Nanobody variants against a Sphingomonadales thioesterase domain-containing protein

Target sequence (possibly a single domain of the protein): MSEFPMALASGTFRLDAALDDRTRLSCRSEPRSGSEAHPIFAFVAALRGAGTSIETLCSLCGCSIADGPVLASCDIQYLAPMPVEQTYRVDARIAERIEKPSRRFGQAVHAFVEFSIGRGEDECARVRLHIIMPRSADHG

Starting nanobody sequence: EVQLVESGGGLVQAGESLRLSCAASGSTSGIIVTGWYRQPPGKQREGVAAIDDKGNAAYAESVKGRFAISKANAKNTVYLQMNSLRPEDTAVYYCKVSQGRNDYWGQGTQVTVSS

A model of the two together, with the target as the first chain:
Amino acid sequence: MSEFPMALASGTFRLDAALDDRTRLSCRSEPRSGSEAHPIFAFVAALRGAGTSIETLCSLCGCSIADGPVLASCDIQYLAPMPVEQTYRVDARIAERIEKPSRRFGQAVHAFVEFSIGRGEDECARVRLHIIMPRSADHG
Amino acid sequence: EVQLVESGGGLVQAGESLRLSCAASGSTSGIIVTGWYRQPPGKQREGVAAIDDKGNAAYAESVKGRFAISKANAKNTVYLQMNSLRPEDTAVYYCKVSQGRNDYWGQGTQVTVSS
Repeated sequence: MSEFPMALASGTFRLDAALDDRTRLSCRSEPRSGSEAHPIFAFVAALRGAGTSIETLCSLCGCSIADGPVLASCDIQYLAPMPVEQTYRVDARIAERIEKPSRRFGQAVHAFVEFSIGRGEDECARVRLHIIMPRSADHG
Repeated sequence: EVQLVESGGGLVQAGESLRLSCAASGSTSGIIVTGWYRQPPGKQREGVAAIDDKGNAAYAESVKGRFAISKANAKNTVYLQMNSLRPEDTAVYYCKVSQGRNDYWGQGTQVTVSS
């Protein structure tokens, strides 16, 4: 029960104005009217800027990416603006790991992973992912 | 079956260091992750550090910066280097491996840190 939380390697994410422009166009969102990036970039920063790959996350939880992890939910808390043309620090931790029986998989790990997206001393966003990882496959 | 033997525990003074070893034997192929856990007196067991089969590590916040987990693949051994030890680090330290659906535990090694 208290196997976690455990801190993961930190990473960075560069948020260029051009990336924001392309993302807004692809999503058919309004053009940017200032320096603030599209809200999706809290999620993008967590996934692309993390210092730990999804494969490593699975293995640290005792599972394999080959077993097909799924994202069950994503919660985002916005704390400060995320301007474009900035590099963000991405800190992450495995907050909880809970192993449960699963009708679909036999046995599954529920991992709750928390990301903090910041710049300088400011925390701009928190992202919490609920990932379900089957623990049923033999790999050998 | 995997058998785990912890060693390296003992009595030390605050500020000193210890290195714990977890030697794995038996059918050790397919170990995905090895972790160190500790049970302080009168408390529940808690996670300390974990390392996967590629050498990536994670740490409890209370030990980050003071403890380092590492592995020697040729020896099937995982180490926990514990620096700047404090009395609150006093606990029985256990090694655990995950291999497929199975978890295997060692018997534990006592670490006592006096002030």

The site comprised the target's N-terminal loop, a helix carrying E55, T56, S59 and L60, and a charged patch around R97 and R135. The starting binder's G47 and Y59 made backbone hydrogen bonds with target S2 and A7. Its CDR1 and CDR2 loops met the helix, while CDR3 faced the charged patch and formed a salt bridge from K96 to target E3.

All structures and effects reported here are predictions from a structural model, and none was verified by experiment. Numbering is sequential along each chain, and residues belong to the binder unless labelled as the target's. Each variant was compared with the reference, the best design up to that point.

1. When K54S, N56G and S98R were introduced, the predicted result was tighter binding. In CDR2, K54 had formed a salt bridge with target E55, and N56 a hydrogen bond with target T56. Afterwards G56 only grazed the helix, while S54 and D52 both bonded to target T56, D52 having left target S59. In CDR3, position 98 lost its hydrogen bond to target R135 and placed a positive charge near target R97 and R135, normally an unfavorable arrangement. No single mutation could be credited, and all three were carried forward in the new reference.

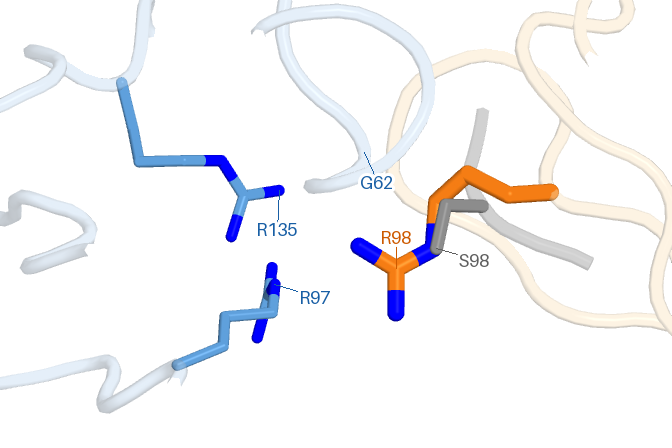
S98R near target G62, R97 and R135, with the old side chain gray, the new one orange and target residues blue. The close-ups each come from a single predicted structure, whose polar contacts are dashed; the description keeps to bonds found in a majority of the models.

2. All told, the I51N, R98H and R101Y variant was predicted to bind far more weakly, and it could not be placed reliably on the target. In the reference, I51 of CDR2 brushed target L60, R98 lay near the target arginines, and R101 of CDR3 hydrogen-bonded to the backbone of target R135 and S136. Losing those bonds may have mattered, but the three effects were inseparable.

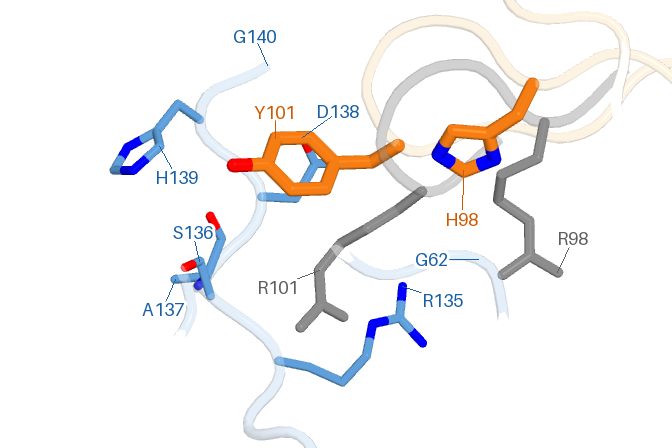
R101Y and R98H laid onto the reference pose, with target G62 and R135 through G140.

3. The D52L change seemed to hurt predicted binding badly. D52 in CDR2 had hydrogen-bonded to target T56 and rested against target T56 and S59, whereas the variant had no dependable binding position. A leucine side chain cannot accept a hydrogen bond, so it probably suited these two hydroxyl-bearing residues poorly.

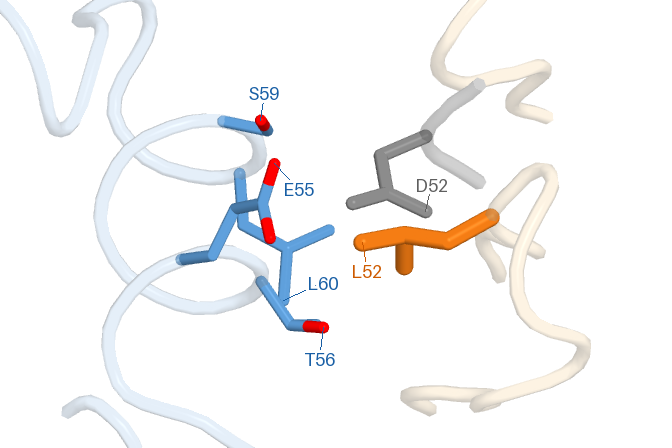
D52L beside target E55, T56, S59 and L60.

4. With A57I introduced, the model showed much looser binding. Both alanine and isoleucine at this CDR2 position only skimmed the target around L8 and A9. The losses lay elsewhere: V33 left target L60, and framework R45 lost its contact with target M1 and its backbone bond to target S2. The bulkier, branched side chain may have shifted how the binder sat.

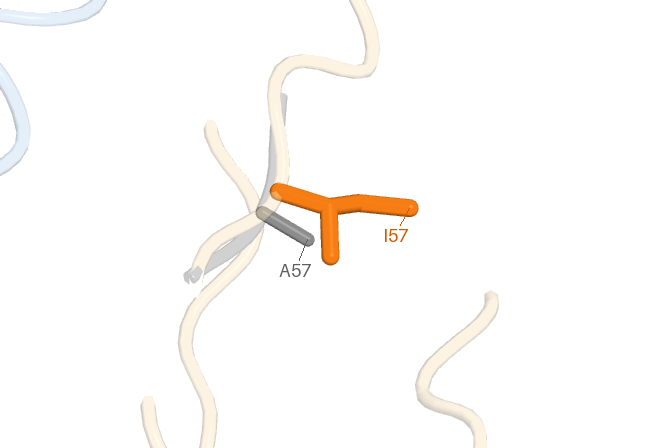
A57I, with no target residue close enough to be drawn.

5. Overall, the R98N variant was expected to bind much more weakly. Asparagine removed the positive charge near target R97 and R135 but made no stable contact of its own. I32 lost target S59, and Y37 and R45 lost target M1, although A58 gained target M6. Relieving an apparent repulsion was therefore no benefit, and the local contacts did not explain the preference for arginine.

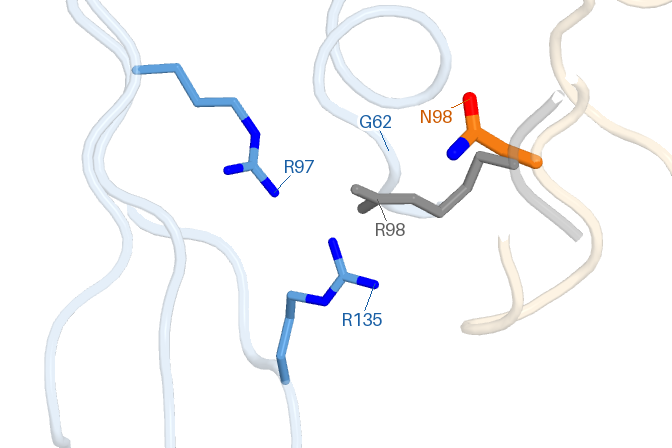
R98N beside target G62, R97 and R135.

6. The G56L mutation appeared to weaken modelled binding severely. G56 had lain lightly against target T56 and L60, and with leucine no trustworthy complex emerged. Glycine needs little room and permits unusual backbone angles, either of which may have helped CDR2 fit against the helix.

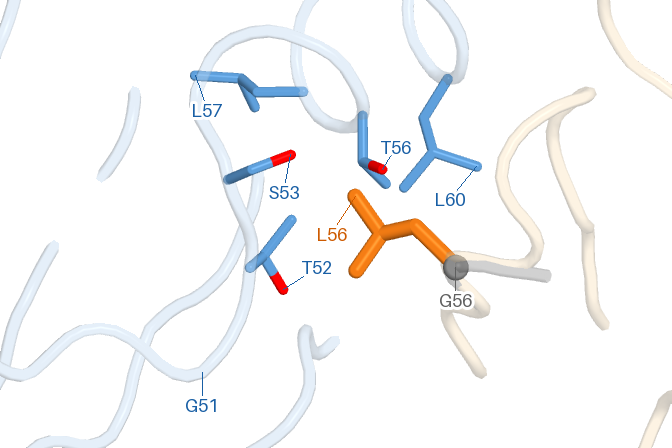
G56L laid onto the reference pose, with target G51, T52, S53, T56, L57 and L60.

7. Introducing A50M gave tighter predicted binding. Alanine at this CDR2 position had scarcely reached target M6 and L60, whereas methionine packed against both and against target F4. Its long, flexible, nonpolar side chain probably filled a hydrophobic space between the target's N-terminal loop and helix. A50M was carried forward, and this variant became the reference.

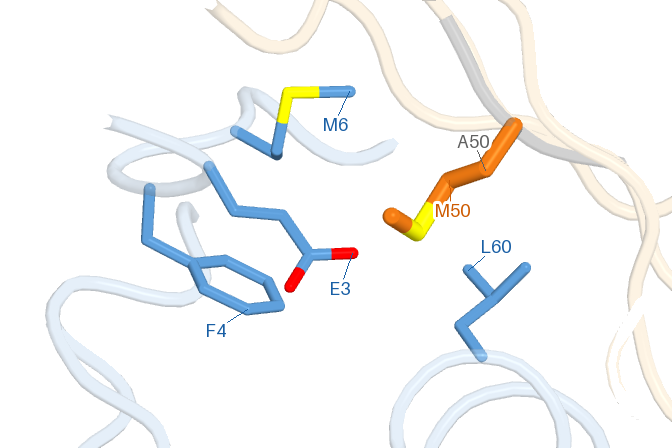
A50M among target E3, F4, M6 and L60.

8. Taken together, I51W, G56H and R101D were predicted to make binding far weaker, and the binder's placement became uncertain. Two CDR2 residues that had made only glancing contact with the target helix acquired bulky rings. R101 had packed against target A137, close to the like charge of target R135. Aspartate might seem a better partner for that arginine, but it did not rescue this combination.

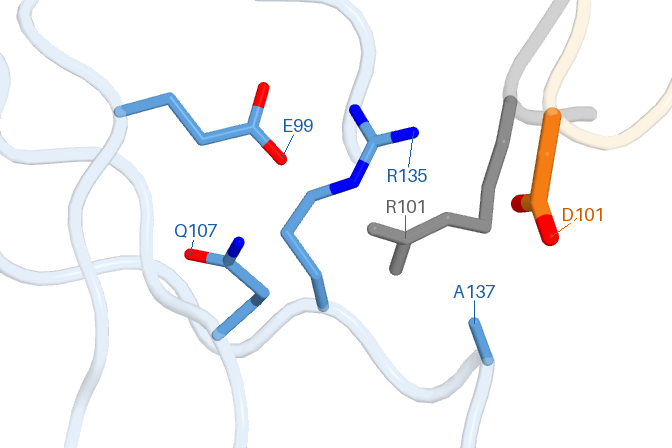
R101D laid onto the reference pose, with target E99, Q107, R135 and A137.

9. The I51L change seemed to do little to predicted binding. Leucine, like isoleucine, made only marginal contact with target L60, consistent with an exchange that preserved size and hydrophobicity. The mutation was not kept.

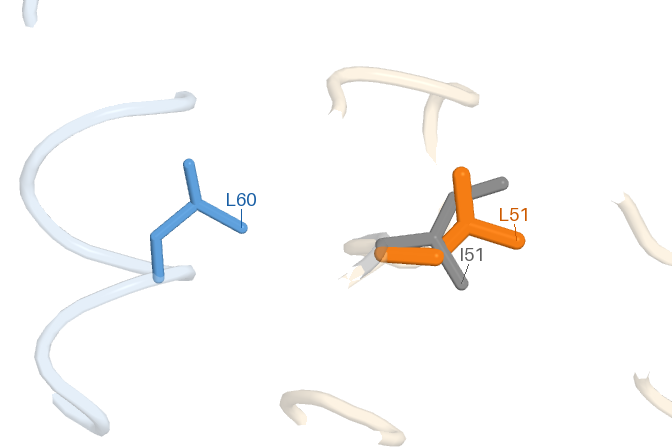
I51L beside target L60.

10. When I32L, M50A and D52N were combined, computed binding was much looser. In CDR1, L32 kept target G62 but traded target S59 for C63. A50 gave up the methionine's packing on target F4, M6 and L60. N52 hydrogen-bonded to target S59 as well as T56, while S54 lost its bond to target T56. Undoing A50M probably contributed, though the shares of the other two mutations were unknown.

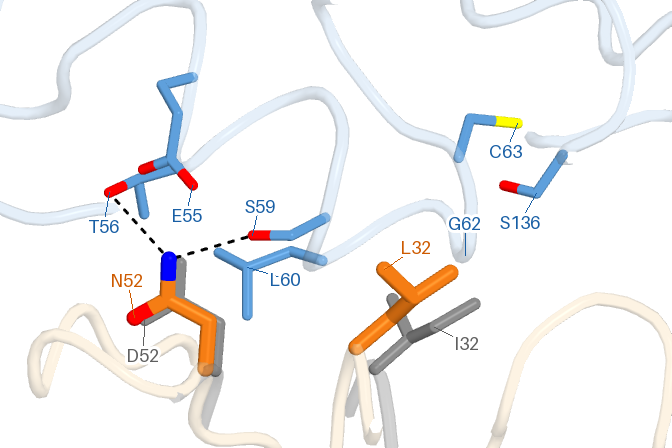
D52N and I32L with target E55, T56, S59, L60, G62, C63 and S136.

11. All told, the M50S variant bound far more weakly in the model. Serine barely reached target M6 and L60 and no longer met target F4. This supported the inference that the hydrophobic patch called for a larger, nonpolar side chain.

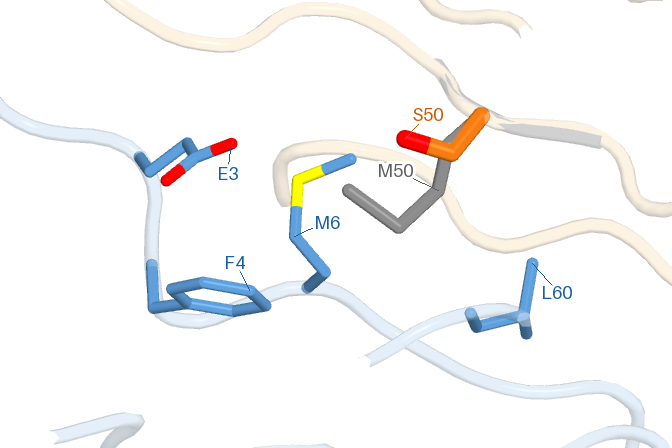
M50S among target E3, F4, M6 and L60.

12. The G56D change appeared to cost a great deal of predicted affinity. Unlike glycine, aspartate packed against target T56 and hydrogen-bonded to it. However, S54 lost its own bond to that threonine, and D52 shifted its packing from target T56 to L60. The new side chain may have displaced its neighbors from a better arrangement.

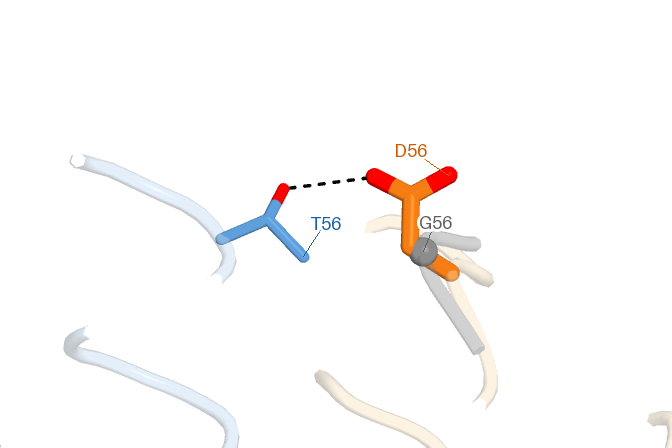
G56D beside target T56.

13. With A57I, A58N and R101G in place, predicted binding was much looser, and no convincing bound arrangement was found. The two CDR2 alanines had lightly touched the target's N-terminal loop and L60, and glycine removed the side chain that had rested on target A137. A57I had already been costly alone, so it was a plausible contributor.

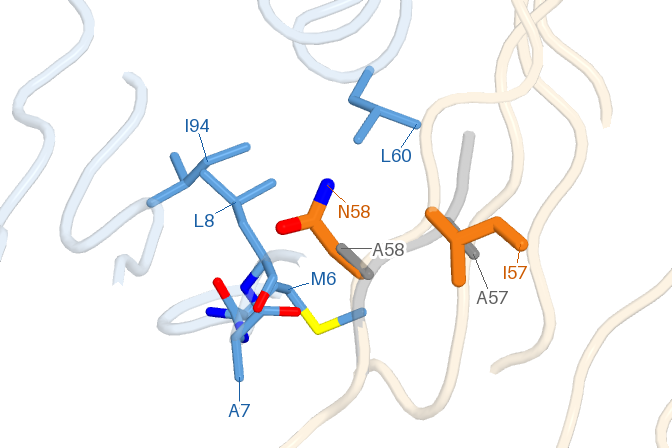
A58N and A57I laid onto the reference pose, with target M6, A7, L8, L60 and I94.

14. Overall, the I32L, M50A and R98S variant was computed to bind far more weakly. L32 met target C63 instead of S59 and G62, A50 only grazed target M6 and L60, and S98 found no lasting partner, although R101 gained contact with target S136. The result agreed with the earlier losses on shrinking residues 50 and 98, but did not isolate any mutation.

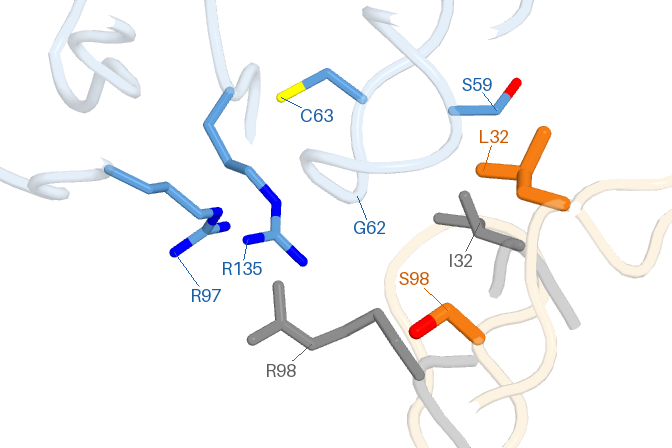
I32L and R98S with target S59, G62, C63, R97 and R135.

15. The M50L mutation seemed to leave predicted binding about the same. Leucine still packed against target F4 and M6, though no longer against target L60. Nonpolar bulk reaching the first two residues thus appeared to matter more than methionine itself. The reference kept M50.

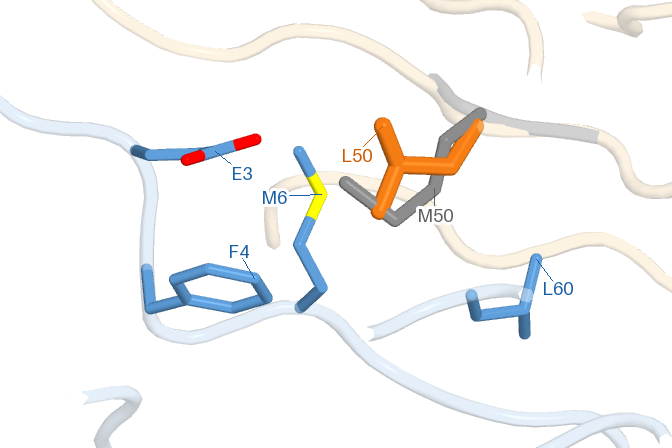
M50L among target E3, F4, M6 and L60.

16. When Y59F was introduced, modelled binding held steady. This CDR2 residue bonded to target A7 backbone to backbone both before and after, which probably explained why the tyrosine hydroxyl was dispensable. The reference kept Y59.

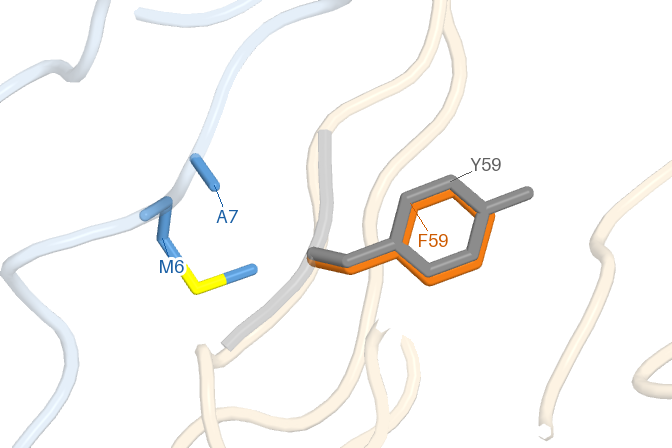
Y59F beside target M6 and A7.

17. On the whole, the R101W variant was predicted to bind much more weakly, and its position on the target was unresolved. R101 had packed against target A137 despite the nearby charge of target R135. A rigid indole ring may have been unable to fit where the flexible arginine lay.

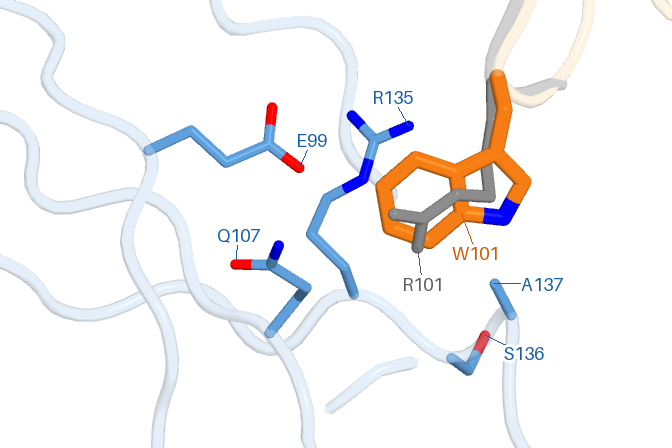
R101W laid onto the reference pose, with target E99, Q107, R135, S136 and A137.

18. The G56Y, A58D and Y59R changes seemed to harm predicted binding greatly, leaving no reliable model of the complex. G56 had skimmed target T56 and L60, A58 had bordered nonpolar target residues including M6 and L8, and Y59 had bonded to the backbone of target A7. Bulk at position 56 and new charges beside a nonpolar surface were both plausible causes.

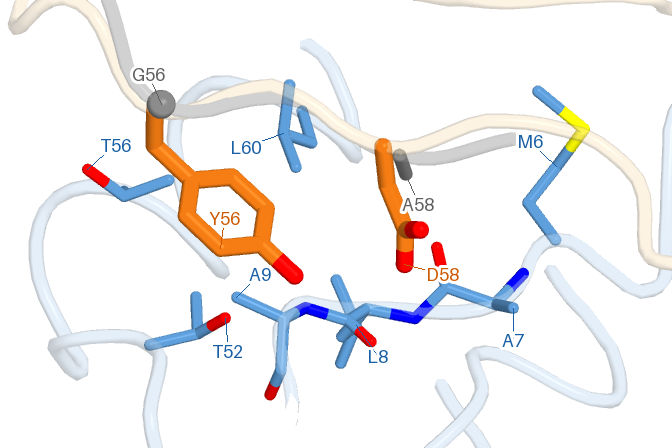
A58D and G56Y laid onto the reference pose, with target M6, A7, L8, A9, T52, T56 and L60.

The best design was variant 7, which carried A50M, K54S, N56G and S98R. It was predicted to bind far better than the starting nanobody, with a confidently modelled interface.

Final nanobody sequence: EVQLVESGGGLVQAGESLRLSCAASGSTSGIIVTGWYRQPPGKQREGVAMIDDSGGAAYAESVKGRFAISKANAKNTVYLQMNSLRPEDTAVYYCKVRQGRNDYWGQGTQVTVSS

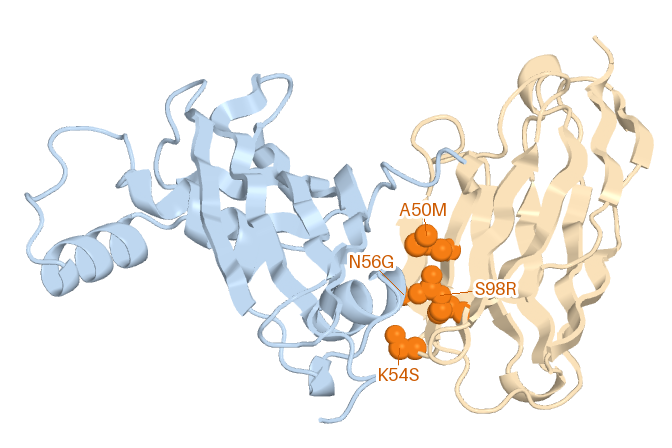
The whole final complex, with the target pale blue, the binder pale orange and side chains that differ from the start as orange spheres.

The predictions favored a binder that held the target's N-terminal loop and helix at once. Along the loop, R45, G47 and Y59 supplied backbone hydrogen bonds, Y37 and K96 engaged target E3, and Y37, R45 and W105 packed against target M1. Position 50 needed a sizeable nonpolar side chain, methionine or leucine, against target F4 and M6. At the helix, the favored arrangement had small polar residues, D52 and S54, bonding to target T56, with glycine at 56 and nonpolar I32 and V33 against target S59 and L60. In CDR3, arginine was preferred at 98 and 101 despite the target's nearby positive charges.

Conservative exchanges at 51 and 59 were tolerated. The predictions argued against a small residue at 50, leucine at 52, added bulk at 56 or 57, and replacing either CDR3 arginine merely because it sat near a like charge.